# Fitting an antibody to a phage head closure protein

A tyrosine on one strand of the target lay where both chains of the starting antibody met it. The target was a phage head closure protein from Bacteroidaceae, possibly a single domain of it, and the binder was an antibody Fv.

Target sequence: MRAGDLNERVTFQKKTTEKSDFGGSSVTWVDDFSTNATVTFRNGQRLLDSKEIFNQYIFAFYIRIFHKVDESMRIIYDGKKYKILSIYKNKAIQAIEIIGELINE

Starting heavy and light chains: VH: QVQLQQPGAEVVKPGASVRLSCKASGYISSLVYTNWVKQRPGQGLEWIGNILPAFGLTNHNEKFKSKATLTADTSSSTAYMQLSSLTSDDSAVYYCARSSPRGYYFAYWGQGTTLTVSS VL: DVQMTQSPASLSVSVGETVTITCRASENVNKFLAWYQQKQGKSPQLLVYAASNLAAGVPSRFSGSGSGTQYSLKINSLQSEDFGSYYCQHFIIHPLTFGSGTKLEIK

Modelled complex:
């Protein structure tokens, strides 16, 4: 992967669990690291299932291979949140390839 | 719906080379990998390598690095695998398989090409 | 390279029985693991992806489970169309190694 191909900025977040004032637990997302990436669109299709419409937008994110990423993290890109579906280390291009699905709010 | 089309059979002589094809019909993205898999008669599956056409990127199982050359023609939606210096050990069924847009598992498989290397 | 150890190598079972097939990876594959079914003379077909998600059209009698290095495929109430070979495969780093396979035969 050439350095010039990493022209987008992404942030990886981790879950944290904190005890609330009411004795329960809450989940908070905190930034872990930010890095340059190549971001490519893979698939976008509206799906009708049980008379509901799903928007499924799938992107591939390419980052340098030295980062530590796992499936429990999420990606922030262009103000949007992405659930990590798959991670593949590609030694030939020295990159981690990550499939992310846009989280609809 | 994606379908992967492969020739059914190829018969070649030892020492020759052969180029196997895998043509996609329906929608296919140059941003997903095409994989190649070997299966000898009565044996399991061996991953040979893959290609990502958008970047001209290939990855190989080291066992097959000198045996197989992977290429693709995006204008015809066709991936190719050339096998060189053929021996009887190369007689097998060769599958192409494409990953899902949602991951790297092999969601779509061709029907396989049976390669017979005989004198 | 990540090695995939699959067991058993073969099973002889009757229709209606429950079968469990296991797959052990030599290192953590983080649930990036798939199961394939291959019927005699046919190409493999995806059954399970991401360790536990059923592919489209796969009957609910199939289930995948596991994490880390240990994964299982379970077939409840086996049907006659389920006989064939089953393979696991990981997708964390190349080479994308398959398990050695499990042949499921009619008793």
């Amino acid at each position: 992967m050439r350095a010039g191909d990493l022209n987008e900025r992404v942030t990886f977040q981790k879950k944290t669990t904190e005890k609330s004032d009411f004795g329960g637990s809450s989940v908070t997302w905190v930034d872990d690291f930010s890095t340059n990436a190549t971001v490519t669109f893979r698939n976008g299709q509206r799906l009708l299932d049980s008379k509901e419409i799903f928007n499924q937008y799938i992107f591939a994110f390419y980052i340098r291979i030295f980062h530590k990423v796992d499936e429990s993290m999420r990606i922030i890109y262009d103000g949007k949140k992405y659930k990590i579906l798959s991670i593949y280390k590609n030694k030939a291009i020295q990159a981690i390839e990550i499939i992310g699905e846009l989280i609809n709010e | 719906q994606v379908q992967l089309q492969q020739p059914g059979a190829e018969v070649v002589k030892p020492g020759a080379s052969v180029r196997l094809s895998c043509k996609a019909s329906g929608y296919i993205s140059s941003l997903v990998y095409t994989n190649w898999v070997k299966q000898r008669p009565g044996q399991g599956l061996e991953w040979i390598g893959n290609i990502l056409p958008a970047f001209g990127l290939t990855n190989h199982n080291e066992k097959f690095k000198s045996k197989a050359t992977l290429t693709a023609d995006t204008s015809s939606s066709t991936a190719y695998m050339q096998l060189s210096s053929l021996t009887s050990d190369d007689s097998a069924v060769y599958y192409c398989a494409r990953s899902s847009p949602r991951g790297y598992y092999f969601a779509y498989w061709g029907q396989g090409t049976t390669l017979t290397v005989s004198s | 390279d990540v090695q995939m150890t699959q067991s058993p190598a073969s099973l002889s079972v009757s229709v209606g029985e429950t079968v469990t097939i296991t797959c052990r990876a030599s290192e953590n594959v983080n649930k990036f693991l798939a199961w394939y079914q291959q019927k005699q003379g046919k190409s493999p077909q995806l059954l399970v992806y991401a360790a536990s998600n059923l592919a489209a059209g796969v009957p609910s009698r199939f289930s995948g489970s596991g994490s880390g290095t240990q994964y299982s495929l379970k077939i409840n109430s086996l049907q006659s169309e389920d006989f064939g070979s089953y393979y696991c495969q990981h997708f964390i780093i190349h080479p994308l190694t398959f398990g050695s396979g499990t042949k499921l035969e009619i008793k």

All structures and outcomes here are a model's predictions, plausible but never checked by experiment. Numbering is sequential along each chain. Binder residues are marked heavy or light, and all others belong to the target.

## Round 1

Heavy P101I and heavy Y104H, both in CDR-H3, together gave a large predicted gain. The proline had only grazed the target, whereas the isoleucine rested against N43. The histidine kept the tyrosine's contacts with S86, Y88 and I99 and its hydrogen bond to E97, and added hydrogen bonds to S86. A compact polar ring may suit this partly polar patch, though neither replacement was tested alone. The pair became the running best.

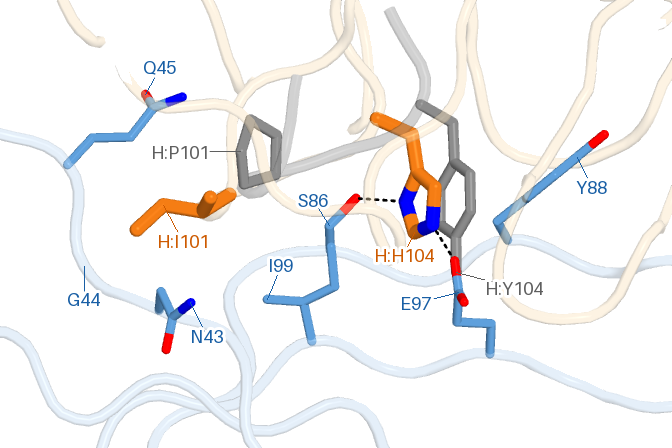
Heavy Y104H and P101I near target N43, S86, Y88 and E97, with old side chains gray, new ones orange and target residues blue. Dashes in these pictures mark polar contacts in a single prediction; the description keeps to bonds found in a majority of the models.

## Round 2

Heavy R102L with light F32M was computed to be favorable. The arginine, in CDR-H3, had touched L85 and formed a salt bridge with E101. Leucine instead lay against F54 and I58, with a backbone hydrogen bond to S86, so covering nonpolar surface may have outweighed the lost charge pair. The methionine, in CDR-L1, kept S86 and I87 but let go of E71. Both replacements were carried forward.

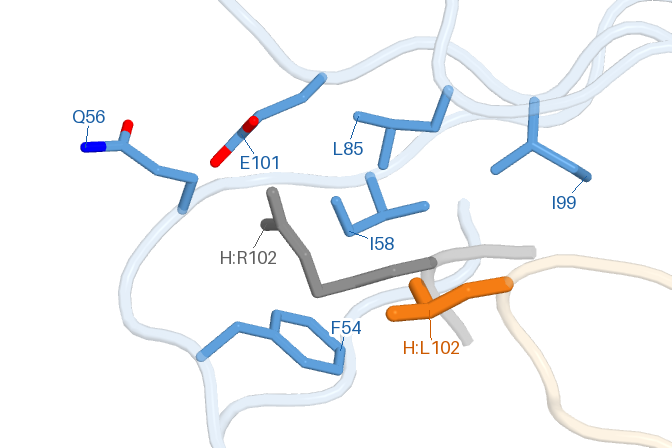
Heavy R102L beside target F54, I58, L85 and E101.

## Round 3

A large predicted loss followed heavy Y27P and heavy Y108L, and both were dropped. Heavy Y27 in CDR-H1 had made no lasting target contact, while heavy Y108 in CDR-H3 had touched K51 and hydrogen-bonded to D49. The variant could not be placed reliably. Leucine lacks the hydroxyl, and proline may have distorted its loop.

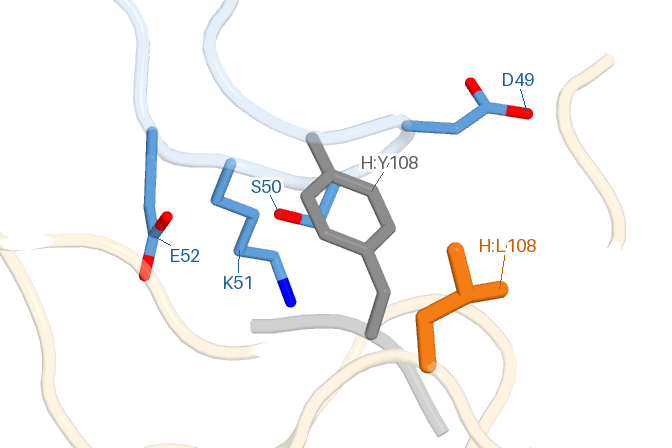
Heavy Y108L near target D49 and K51.

## Round 4

Heavy N59R with light N30S was predicted to be very harmful, so the running best stood. The arginine, in CDR-H2, reached Y88 and hydrogen-bonded to N90, both of which the asparagine had only brushed. But heavy Y33 lost its own bond to N90, heavy L57 left I93, and the shorter serine in CDR-L1 largely withdrew from D70. The new contacts may have come at their neighbors' expense.

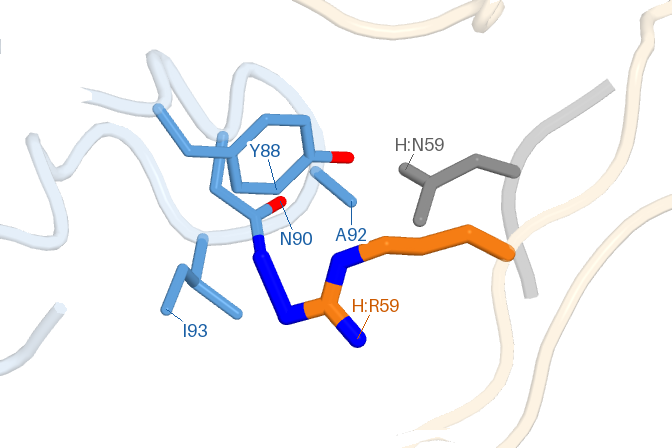
Heavy N59R with target Y88, N90 and I93.

## Round 5

Heavy L31K and light I93R were computed to be strongly unfavorable and were discarded. The leucine in CDR-H1 had rested on R42, and the isoleucine in CDR-L3 on K89 and K91. No dependable pose emerged. Both replacements put positive charge next to positive target residues, making repulsion a plausible cause.

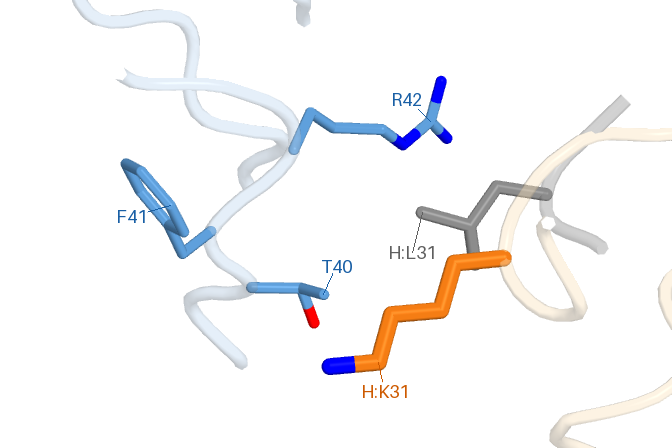
Heavy L31K beside target F41 and R42.

## Round 6

Heavy L31E with light I92L was predicted to be harmless but no improvement, and was not kept. Glutamate turned the contact with R42 into a salt bridge, perhaps too exposed to water to add much. In CDR-L3, leucine preserved the contact with I87 and the main-chain hydrogen bond to K89, which needs no particular side chain, and also leaned on K89.

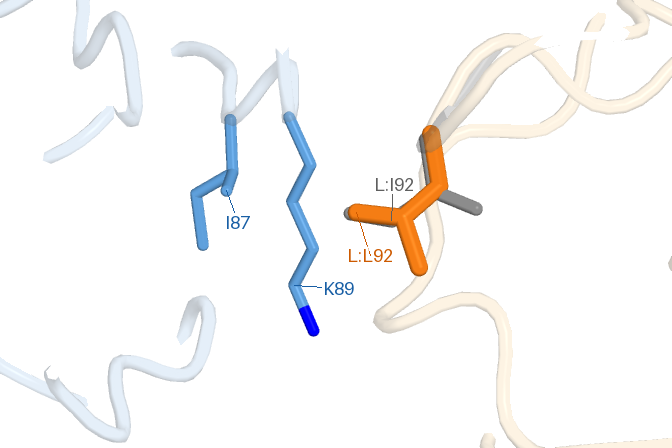
Light I92L beside target I87 and K89.

## Round 7

On its own, heavy I101L was computed to be neutral, so isoleucine stayed. It had touched F54 and made a backbone hydrogen bond to R42, while leucine only skimmed R42, R46 and I99. Those particular contacts therefore seemed dispensable.

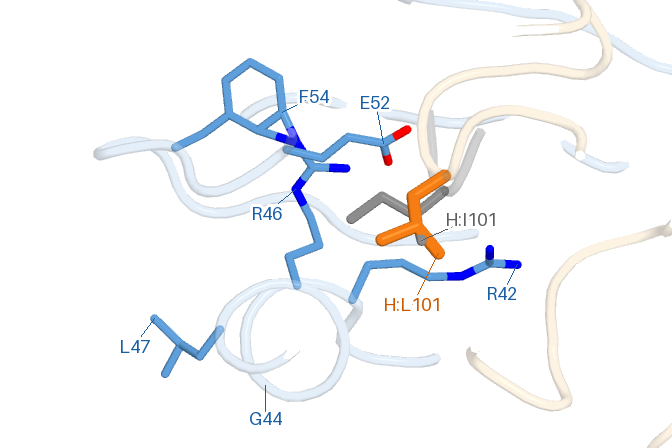
Heavy I101L near target R42, R46 and F54.

## Round 8

Heavy S100N and light I93N brought a large predicted loss and were set aside. The serine's hydrogen bond from CDR-H3 to E52 vanished. Light N93 hardly reached K89, whereas isoleucine had lain along K89 and K91, and the binder shifted. Lysine has a long hydrocarbon stem that a small amide probably covers poorly, although either replacement could have been responsible.

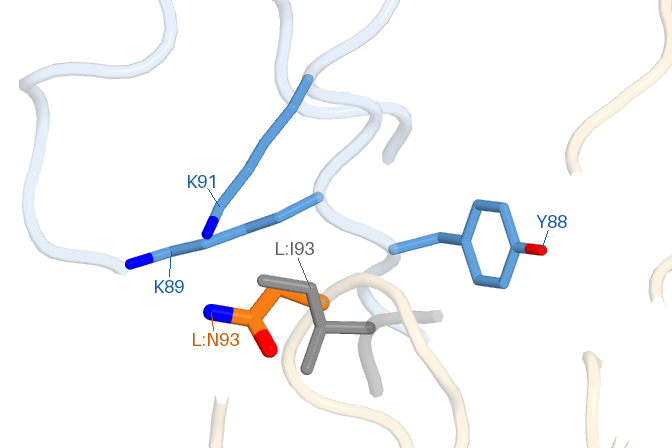
Light I93N near target K89 and K91.

## Round 9

Heavy L102R with light L96F was computed to be highly unfavorable, leaving the running best unchanged. The heavy leucine had covered F54 and I58, while the light one, in CDR-L3, had just grazed Y88. The variant's placement was uncertain. Arginine had been accommodated at heavy 102 earlier, so crowding by the phenylalanine is a possible, unproven explanation.

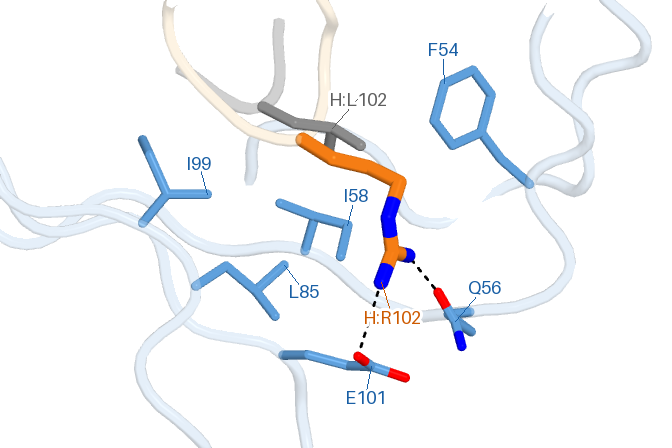
Heavy L102R among target F54, I58, L85 and E101.

## Round 10

The pairing of heavy L31F and heavy H104P was predicted to be severely harmful and was not adopted. The leucine had contacted R42, and the histidine had rested on Y88 and hydrogen-bonded to E97. No reliable complex was found. Proline cannot donate that bond and constrains the backbone, making it the likelier cause.

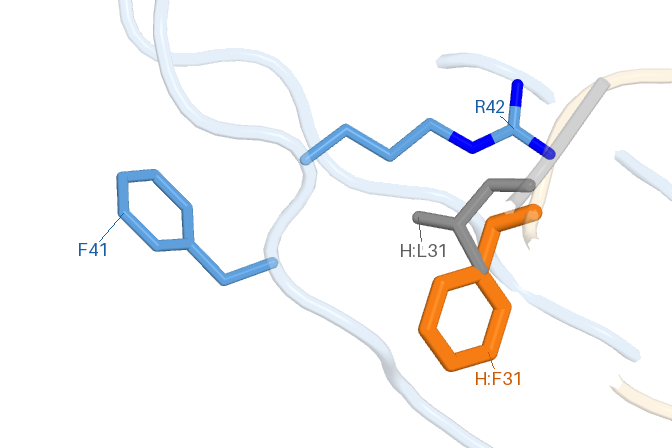
Heavy L31F beside target F41 and R42.

## Round 11

Heavy L31Y alone produced no clear predicted change, and leucine was retained. Tyrosine lay against R42 as leucine had, and heavy Q1 picked up a backbone hydrogen bond to D49. Room for an aromatic ring here strengthened the suspicion of proline in the previous round.

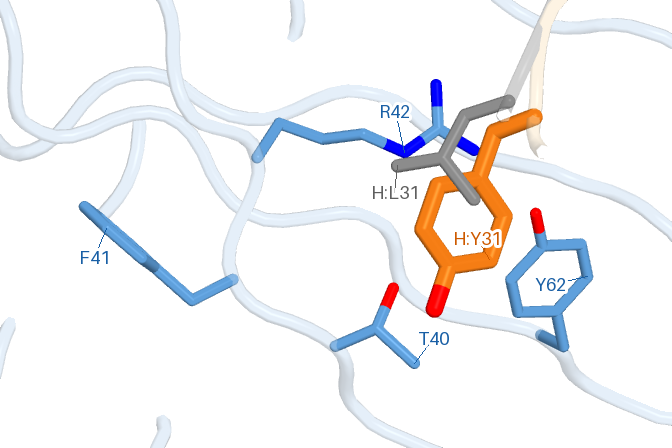
Heavy L31Y near target R42 and Y62.

## Round 12

For heavy L102G with light M32F, the result was a large predicted loss, and neither was kept. Leucine had contacted F54 and I58, and methionine S86 and I87. The model could not settle on a pose. Phenylalanine had fitted at light 32 before, which pointed tentatively to glycine removing nonpolar cover and loosening CDR-H3.

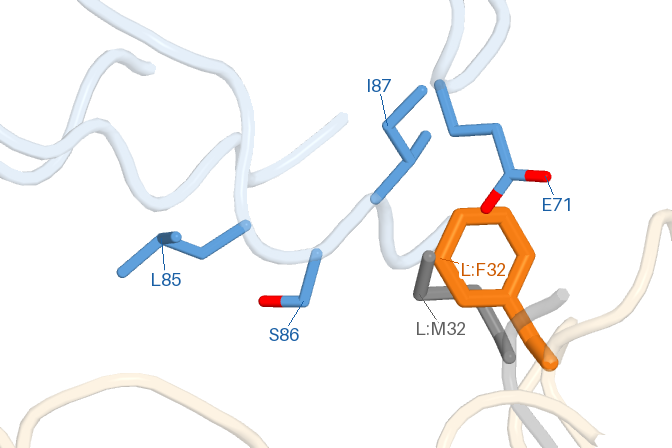
Light M32F near target E71, S86 and I87.

## Round 13

Light H94V, in CDR-L3, was predicted to be helpful and joined the running best. Histidine had hydrogen-bonded to Y88 and K91. Valine instead nestled against Y88 and N90 and formed a main-chain hydrogen bond with K89. As the binder shifted, heavy N50 bonded to Y88, and heavy Y33 settled against Y88 and traded its bond to N90 for one to E97. Heavy L102 lost its bond to S86. The smaller side chain probably let the loop fit the target strand more closely.

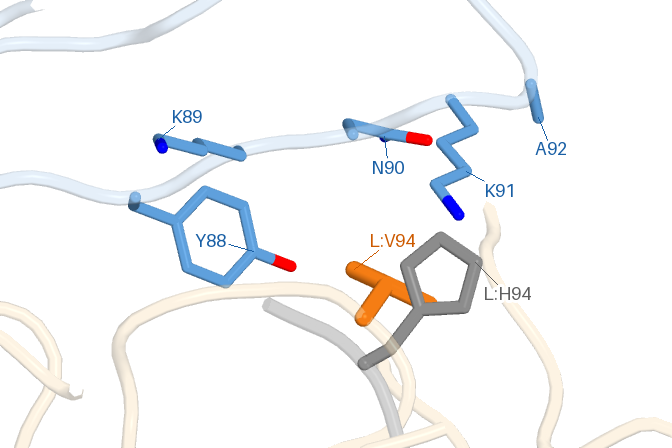
Light H94V beside target Y88, K89, N90 and K91.

## Round 14

Heavy I101N with heavy Y108I was computed to be strongly unfavorable and was left behind. Isoleucine at heavy 101 had rested on R42, which asparagine scarcely met. Heavy L31 also left R42, and light V94 lost its hold on K89 and N90. Neither residue at heavy 108 made steady target contact at this stage, so any effect there was presumably indirect.

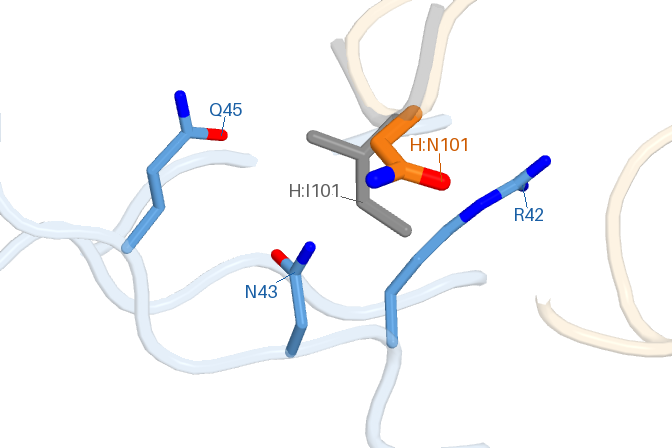
Heavy I101N near target R42, N43 and Q45.

## Round 15

Heavy Y33I alone caused a large predicted loss, so tyrosine remained. From CDR-H1, it had lain against Y88 and hydrogen-bonded to E97, and without it no trustworthy pose was obtained. Isoleucine offers neither ring nor hydroxyl, and this round did not separate their roles.

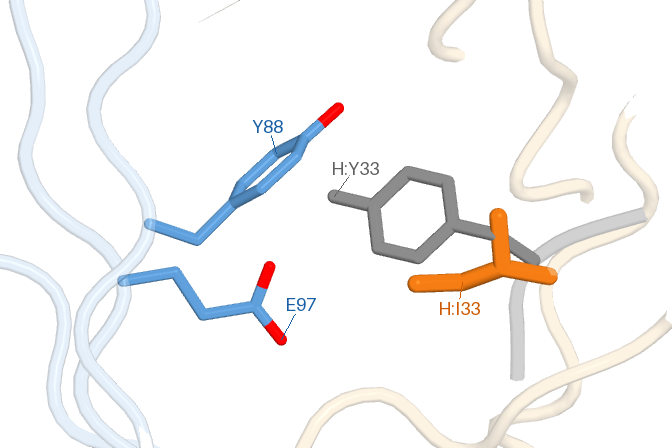
Heavy Y33I, laid onto the earlier design's pose, with target Y88 and E97.

## What the target wants

The best design came from round 13 and carried heavy P101I, R102L and Y104H with light F32M and H94V. It was a large predicted gain over the start, with a confidently modelled interface.

Final heavy and light chains: VH: QVQLQQPGAEVVKPGASVRLSCKASGYISSLVYTNWVKQRPGQGLEWIGNILPAFGLTNHNEKFKSKATLTADTSSSTAYMQLSSLTSDDSAVYYCARSSILGHYFAYWGQGTTLTVSS VL: DVQMTQSPASLSVSVGETVTITCRASENVNKMLAWYQQKQGKSPQLLVYAASNLAAGVPSRFSGSGSGTQYSLKINSLQSEDFGSYYCQHFIIVPLTFGSGTKLEIK

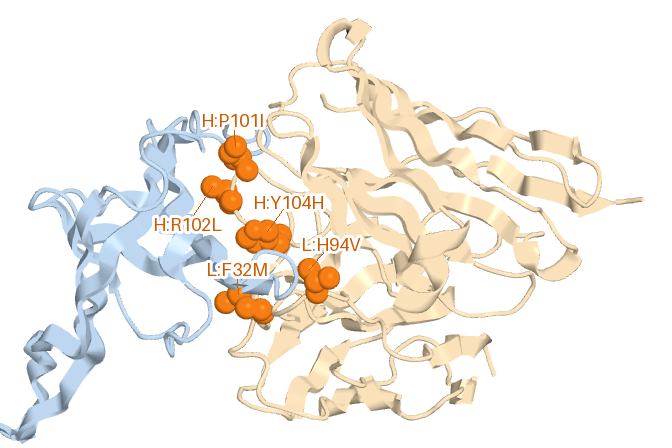
The whole final complex, with the target pale blue, the binder pale orange and side chains that differ from the start as orange spheres.

The predictions favor an interface built around the target strand from L85 to N90, together with nearby E97. Replacements made singly support tyrosine at heavy 33, reaching Y88 and E97, and a small nonpolar valine at light 94, whose backbone meets K89. Paired replacements suggest, less firmly, a hydrogen-bonding histidine at heavy 104 for S86 and E97, leucine at heavy 102 against I58 and L85, and isoleucine at light 93 along K89 and K91.

The positions near R42 appear more forgiving: heavy 31 accepted leucine, tyrosine or glutamate, and heavy 101 either isoleucine or leucine. The predictions argue against removing the heavy 33 tyrosine and, more tentatively, against positive charge facing R42, K89 or K91, proline at heavy 104, glycine at heavy 102, and small polar residues at heavy 101 or light 93.